Q: The target is the bacterial acid stress protein IbaG: MSIGTAEIERLITEAIPGAEVNADTDDGHHYTAVVVAEAFRGKSRVQQHQMVNAALKQVLDSGELHALALKTNAPE

The starting binder is a nanobody of 116 residues: QVQLVESGGGLVRTGGSLRLSCAASGSISGVYNTKWYRQAPGLQREWIATIMRSGLTLYASSVEGRFTGSRENEETVYLYLNNLEPEDTAVYYCEVRDRRRGLEYWGQGTQVTVSS

Here is the predicted structure of the unmutated complex.
Amino acid sequence: MSIGTAEIERLITEAIPGAEVNADTDDGHHYTAVVVAEAFRGKSRVQQHQMVNAALKQVLDSGELHALALKTNAPE
Amino acid sequence: QVQLVESGGGLVRTGGSLRLSCAASGSISGVYNTKWYRQAPGLQREWIATIMRSGLTLYASSVEGRFTGSRENEETVYLYLNNLEPEDTAVYYCEVRDRRRGLEYWGQGTQVTVSS
């Protein structure tokens, strides 16, 4: 069971309002999410990733999403 | 309601270039990313590029270095296809997503045919 990229983007955007989010996959199994949000300013990379993982907790716990690479930044 | 129209496809020789456009109209205030896909006959639809609202662009490895995306304004993005090869022959689609609702809108597609 795998989640679609649109749902990944929706979940992150709901949890982090104002975020620019892009989720993609070349193979339907390994996903990359790029998240740019003002809420990340001043936070460590670990803290930023924790915020994204919290948004995706349900789908990570259920196994619908299990191979996700994150790239996080504050806007320039 | 959001409507998308792709254009700029056509027949081109190997090594040639094309500029595709994706024009959005309607209620576009919540639309943020434009994604490009292509589908060759008998194959699954393949993601190839994303142009984010900020203008940041991302590419699939199969097209990186040859294809360039750009955002002209809130309504229109371009995808420049360079050094085209017969393997690039496909119908090219754009998709936009609504910011909070996760809704997707698709265009009708534009045919790109690359001859040897």

How does it sit on the target?

A: The predictions give it no definite placement. All the structures and binding effects here come from computation, not from measurement. Residues are numbered sequentially along each chain, without an antibody numbering scheme. Every swap is in the binder, and each variant is compared with the reference, meaning the best design so far.

Q: What does G102A do, in the CDR3 loop?

A: With the starting pose uncertain, G102 has no contacts to describe. Predicted affinity rises, and this variant becomes the reference. The nanobody now has a defined position, with A102 against the target's helical residues A6, E7 and R10. The added methyl group probably supplies a small packing surface, and replacing glycine may also make the loop less flexible.

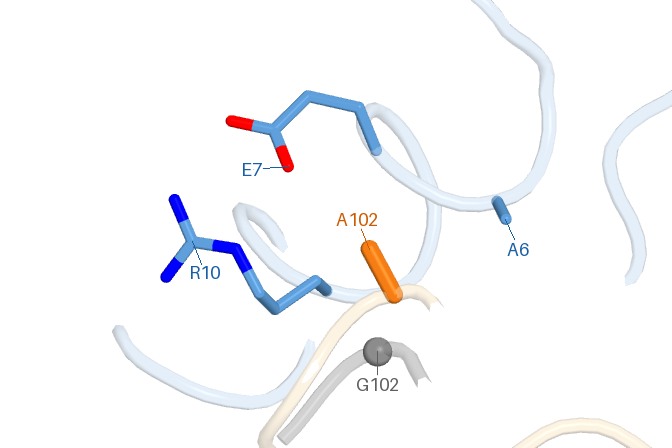
G102A beside target residues A6, E7 and R10, with the old side chain in gray, the new one in orange and the target's residues in blue. These views use one predicted model apiece and draw its polar contacts as dashes; some don't hold up in repeat predictions, and the text doesn't count them.

Q: What about Y32K, in CDR1?

A: Y32 lies against the target's E9 and hydrogen-bonds to it. The swap brings a large predicted loss, so tyrosine stays. The variant cannot be placed reliably. Lysine might seem a natural partner for glutamate, but the aromatic ring may provide packing or loop support that a flexible, charged chain cannot.

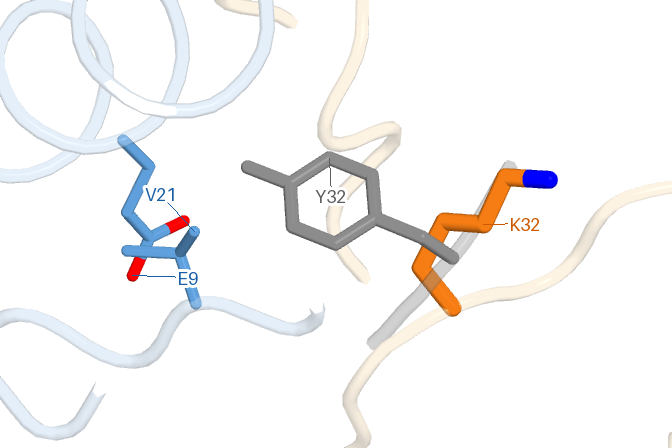
Y32K with target residues E9 and V21.

Q: How does K35N+R53K fare?

A: K35, in CDR1, forms a salt bridge with the target's E9 and hydrogen-bonds to its N22 and the backbone of its A23. R53, in CDR2, only grazes the target's E20. Predicted affinity falls sharply, and neither swap is kept. No dependable pose remains. K35 links the target's helix and strand, which a shorter, neutral asparagine would struggle to do. That makes K35N the likelier cause, though the paired swaps cannot be separated.

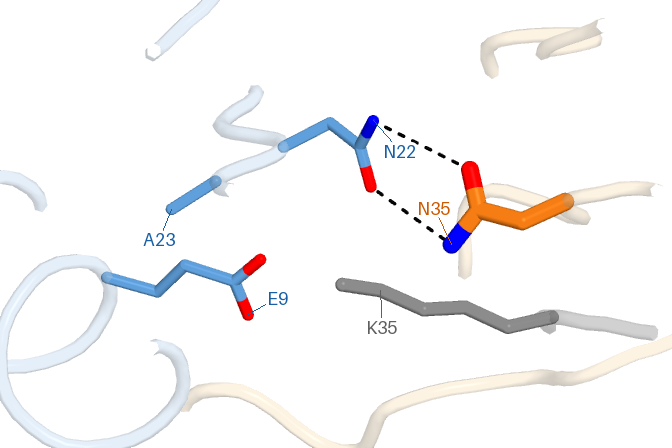
K35N with target residues E9, N22 and A23.

Q: And S54N, in CDR2?

A: S54 hydrogen-bonds to the target's strand residue E20 through both its backbone and its side chain. The predicted loss is large, and serine stays. The binder's position becomes uncertain. Asparagine can also donate hydrogen bonds, but its longer side chain probably cannot reproduce the close geometry of the serine hydroxyl.

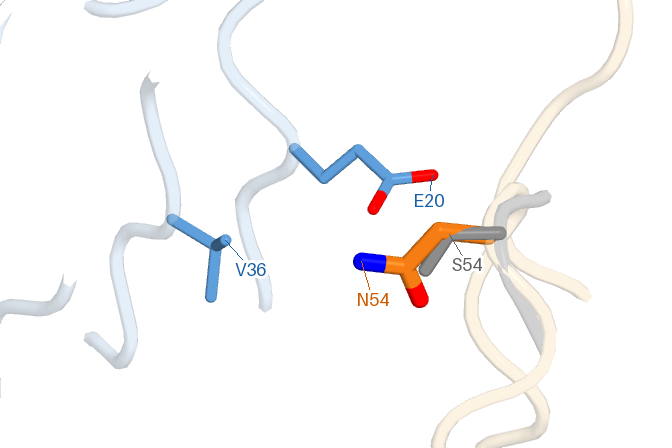
S54N overlaid on the reference pose, with target residues E20 and V36.

Q: What happens with M52F, in the same loop?

A: M52 rests on the target's strand at E20, V21 and N22. There is a predicted gain, and M52F joins G102A in the reference. F52 covers the target's E20 and V21, and the surrounding contacts shift. The binder's framework residue W47 now meets the target's N22 and D24, while its L56 reaches the target's E20. In exchange, binder residues Y32 and T50 stop packing against target E9 and N22 respectively, and binder N33 loses its hydrogen bond to the backbone of target V21. The flat, rigid ring may seat this face of the nanobody better along the strand.

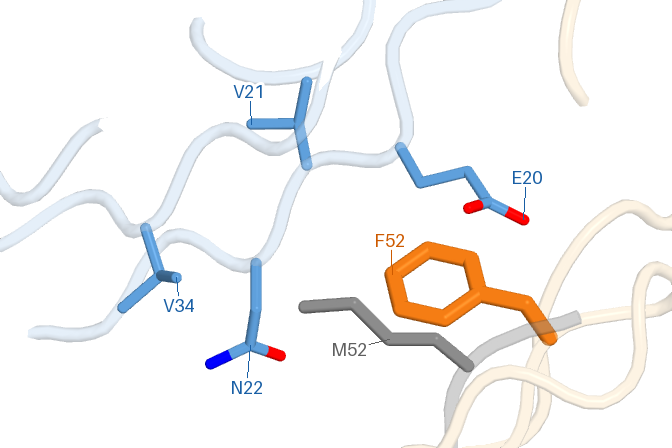
M52F with target residues E20, V21, N22 and V34.

Q: What does T50R do?

A: T50, also in CDR2, hydrogen-bonds to the target's N22. Predicted affinity falls steeply, so the reference is unchanged. The variant has no trustworthy placement. Arginine is probably too long for a spot where a short threonine already reaches the target, and it may push the surfaces apart.

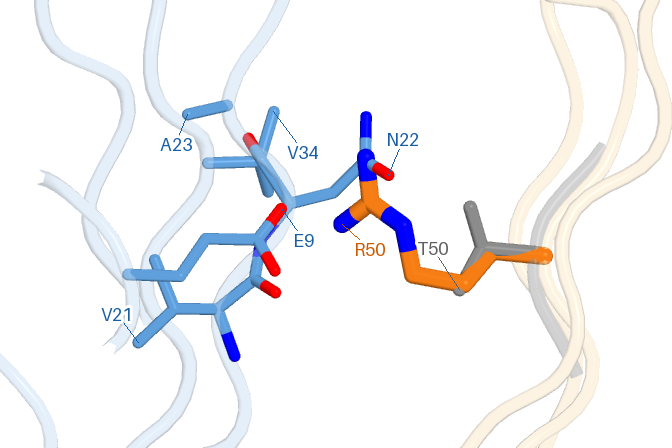
T50R overlaid on the reference pose, with target residues E9, V21, N22, A23 and V34.

Q: How about R99N, in CDR3?

A: R99 makes only glancing contact with the target's R10. Predicted affinity rises, and the swap is carried forward. N99 settles against the target's E9. The likely benefit is that an arginine near another positive charge gives way to a neutral residue that fits against the helix.

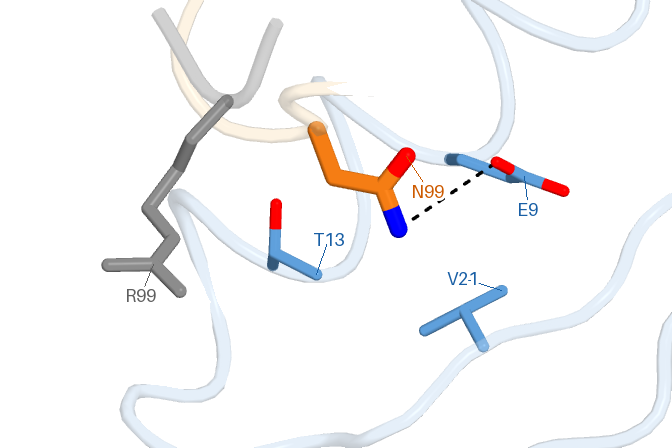
R99N with target residues E9, T13 and V21.

Q: What comes of L56R+R100K?

A: L56, in CDR2, lies against the target's E20 and V36, while R100, in CDR3, brushes the target's R10 and T13. The pair gives a predicted gain, and both swaps enter the reference. R56 forms a salt bridge with E20 and keeps the V36 contact, the binder's L58 comes against the target's N22, and K100 only skims R10. Arginine offers a charged tip on a partly nonpolar stem, which suits an acid beside a valine. The new salt bridge is a plausible explanation, but neither swap is tested alone.

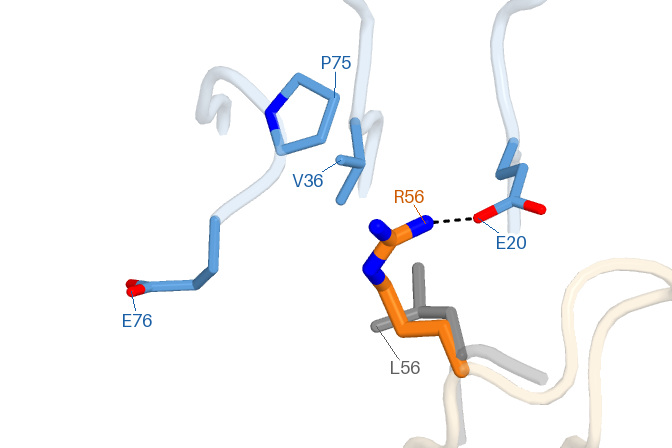
L56R with target residues E20, V36, P75 and E76.

Q: And R97L, in CDR3?

A: R97 stretches along the target's helix over T5, A6 and E9, with a hydrogen bond to T5 and a salt bridge to E9. A large predicted loss follows, so arginine stays. L97 scarcely reaches A6 and E9. Other binder residues also give up contacts: K35 and N99 lose their hydrogen bonds to target N22 and E9 respectively, and A102 comes off target A6. Leucine lacks arginine's reach and charge, which seem to steady the neighboring contacts too.

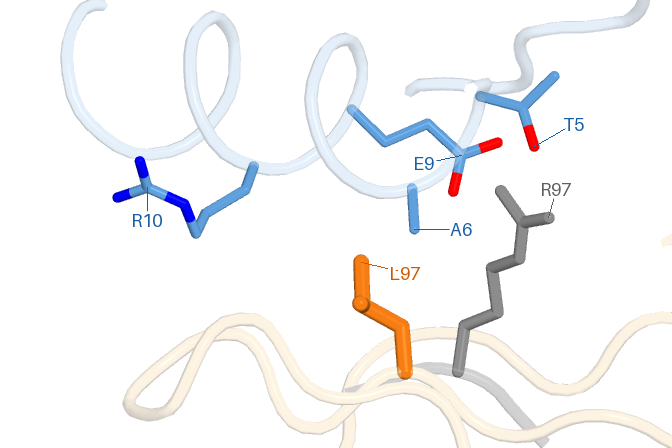
R97L with target residues T5, A6, E9 and R10.

Q: What does N99F change?

A: In the current reference, N99 hydrogen-bonds to the target's E9 and rests against its T13. Predicted affinity is about level, and the reference keeps asparagine. F99 spreads over the target's E9, R10 and T13. The binder's N33 regains its hydrogen bond to the backbone of target V21, but A102 loses its packing with target A6 and R10. The ring's broader contact appears to be offset by what is given up.

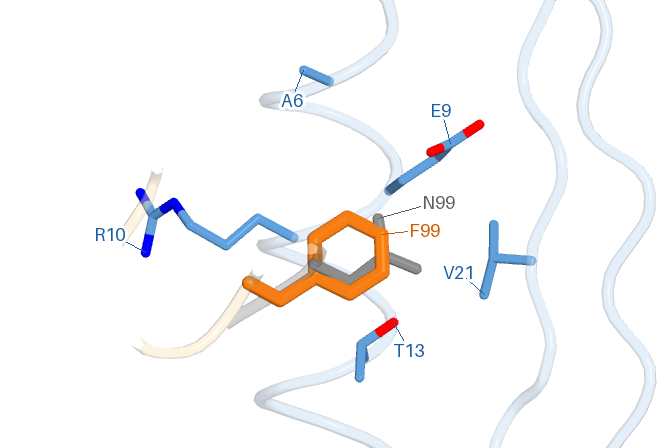
N99F with target residues A6, E9, R10, T13 and V21.

Q: How does R97G+K100R compare?

A: R97 holds the target's T5, A6 and E9, whereas K100 is only just in contact with its R10. Predicted affinity falls a long way, and both swaps are dropped. G97 makes no consistent contact, and R100 stays at the fringe of R10. The hydrogen bonds from binder K35 to target N22 and from binder N99 to target E9 disappear. Given the R97L result, removing R97 is probably the main cause, although a contribution from K100R cannot be excluded.

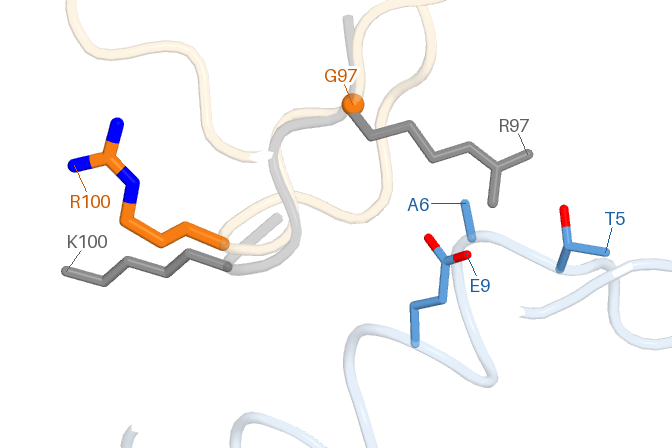
R97G+K100R with target residues T5, A6 and E9.

Q: What about F52K?

A: F52 sits over the target's E20 and V21. The result is a large predicted loss, and phenylalanine is retained. The nanobody no longer has a clear pose. Although E20 is acidic, this spot seems to call for a broad nonpolar surface, and partly burying a lysine would carry a cost in stripping water from its charge.

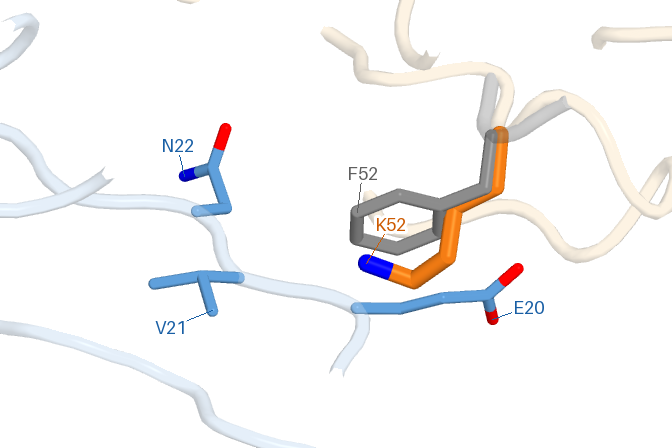
F52K overlaid on the reference pose, with target residues E20, V21 and N22.

Q: What happens with R97Y?

A: R97 combines packing along the helix with its hydrogen bond to target T5 and salt bridge to target E9. Predicted affinity falls heavily, leaving the reference as it is. Y97 lies against the target's A6 and R10, while the binder's A102 loses those same contacts and its N99 loses the hydrogen bond to E9. The ring may crowd A102 away, and its hydroxyl is apparently no substitute for a positive charge.

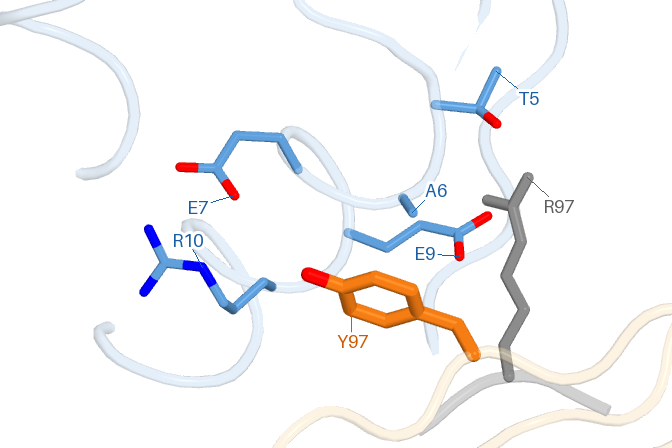
R97Y with target residues T5, A6, E7, E9 and R10.

Q: And F52M, which restores the starting residue?

A: F52 contacts the target's strand at E20 and V21. The predicted loss is large, so F52 stays. Methionine touches the same residues, so its own contacts do not explain the result. Elsewhere, binder N33 gains a hydrogen bond to the backbone of target V21, while target E9 loses its packing with binder R97 and its hydrogen bond from binder N99. The ring may help set an orientation that lets CDR3 meet the helix.

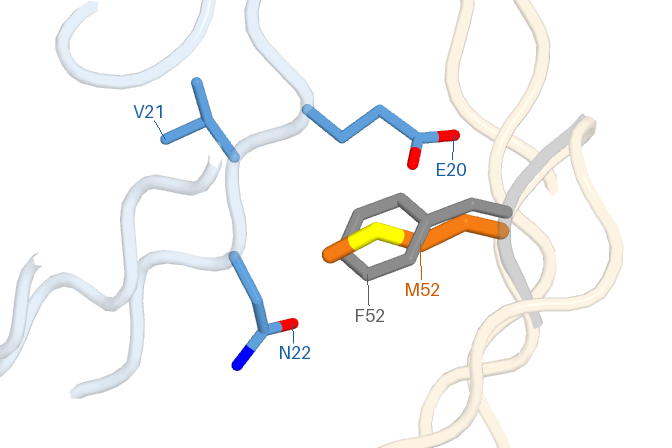
F52M with target residues E20, V21 and N22.

Q: What does E104M do, in CDR3?

A: E104 rests against the target's A6. Predicted affinity falls sharply, and glutamate is kept. M104 makes only faint contact with A6, and target E9 again loses its packing with binder R97 and its hydrogen bond from binder N99. A more hydrophobic side chain might look suitable beside alanine, so the glutamate's role may be indirect, perhaps holding CDR3 in shape.

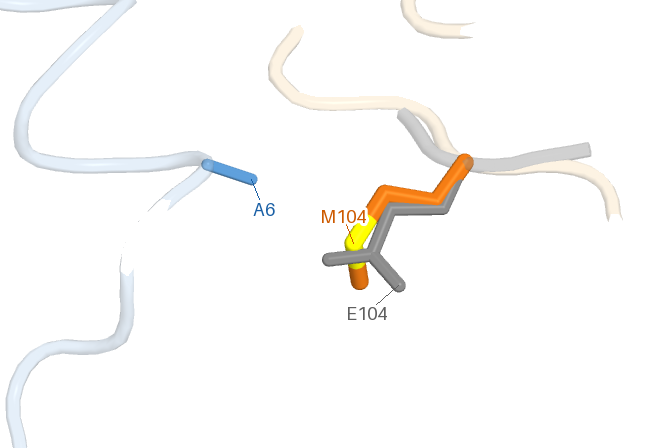
E104M with target residue A6.

Q: How does N99G fare?

A: N99 has its hydrogen bond to the target's E9 and its contact with the target's T13. There is a predicted loss, and asparagine stays. G99 merely grazes the target's R10, although binder R56 adds packing against target E20. Position 99 seems to benefit from a side chain that engages E9, as asparagine and phenylalanine do in these models and arginine and glycine do not.

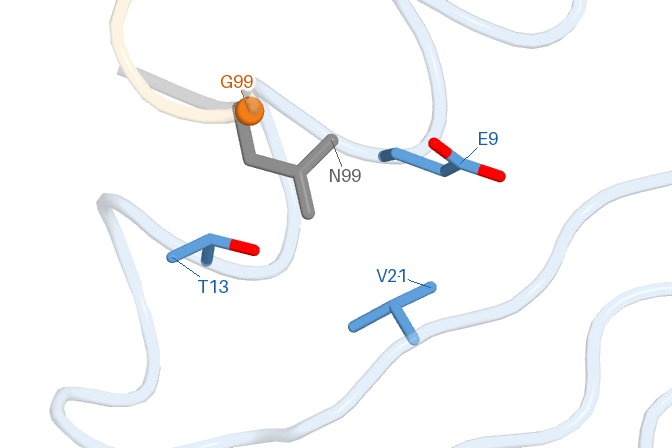
N99G with target residues E9, T13 and V21.

Q: Which design is best overall?

A: It is the one carrying M52F+L56R+R99N+R100K+G102A, with a large predicted gain over the start and a confidently modelled interface.

Its sequence is: QVQLVESGGGLVRTGGSLRLSCAASGSISGVYNTKWYRQAPGLQREWIATIFRSGRTLYASSVEGRFTGSRENEETVYLYLNNLEPEDTAVYYCEVRDNKRALEYWGQGTQVTVSS

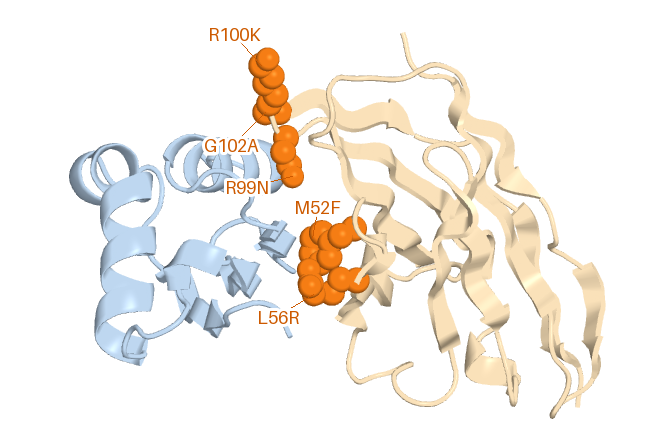
The whole final complex, with the target in pale blue, the binder in pale orange and the side chains that differ from the start as orange spheres.

Q: What does this target want from a binder?

A: The predictions favor a binder that spans the target's helix from T5 to T13 and its strand from E20 to D24, with positive charges placed at the glutamates. The binder's K35 and R97 pair with target E9, and its R56 pairs with target E20.

Along the strand, they favor an aromatic ring at binder position 52 and short hydroxyl side chains at 50 and 54, which hydrogen-bond to target N22 and E20 respectively. The binder's W47 and L58 add packing around N22. Along the helix, they favor alanine over glycine at binder position 102, glutamate over methionine at 104, and a neutral side chain that reaches the target at 99, either asparagine or phenylalanine.

They argue against replacing R97, enlarging T50 or S54, and adding positive charge simply because an acid is nearby. Lysine in place of the binder's Y32 or F52 brings a large predicted loss, even though each ring touches a target glutamate before the swap.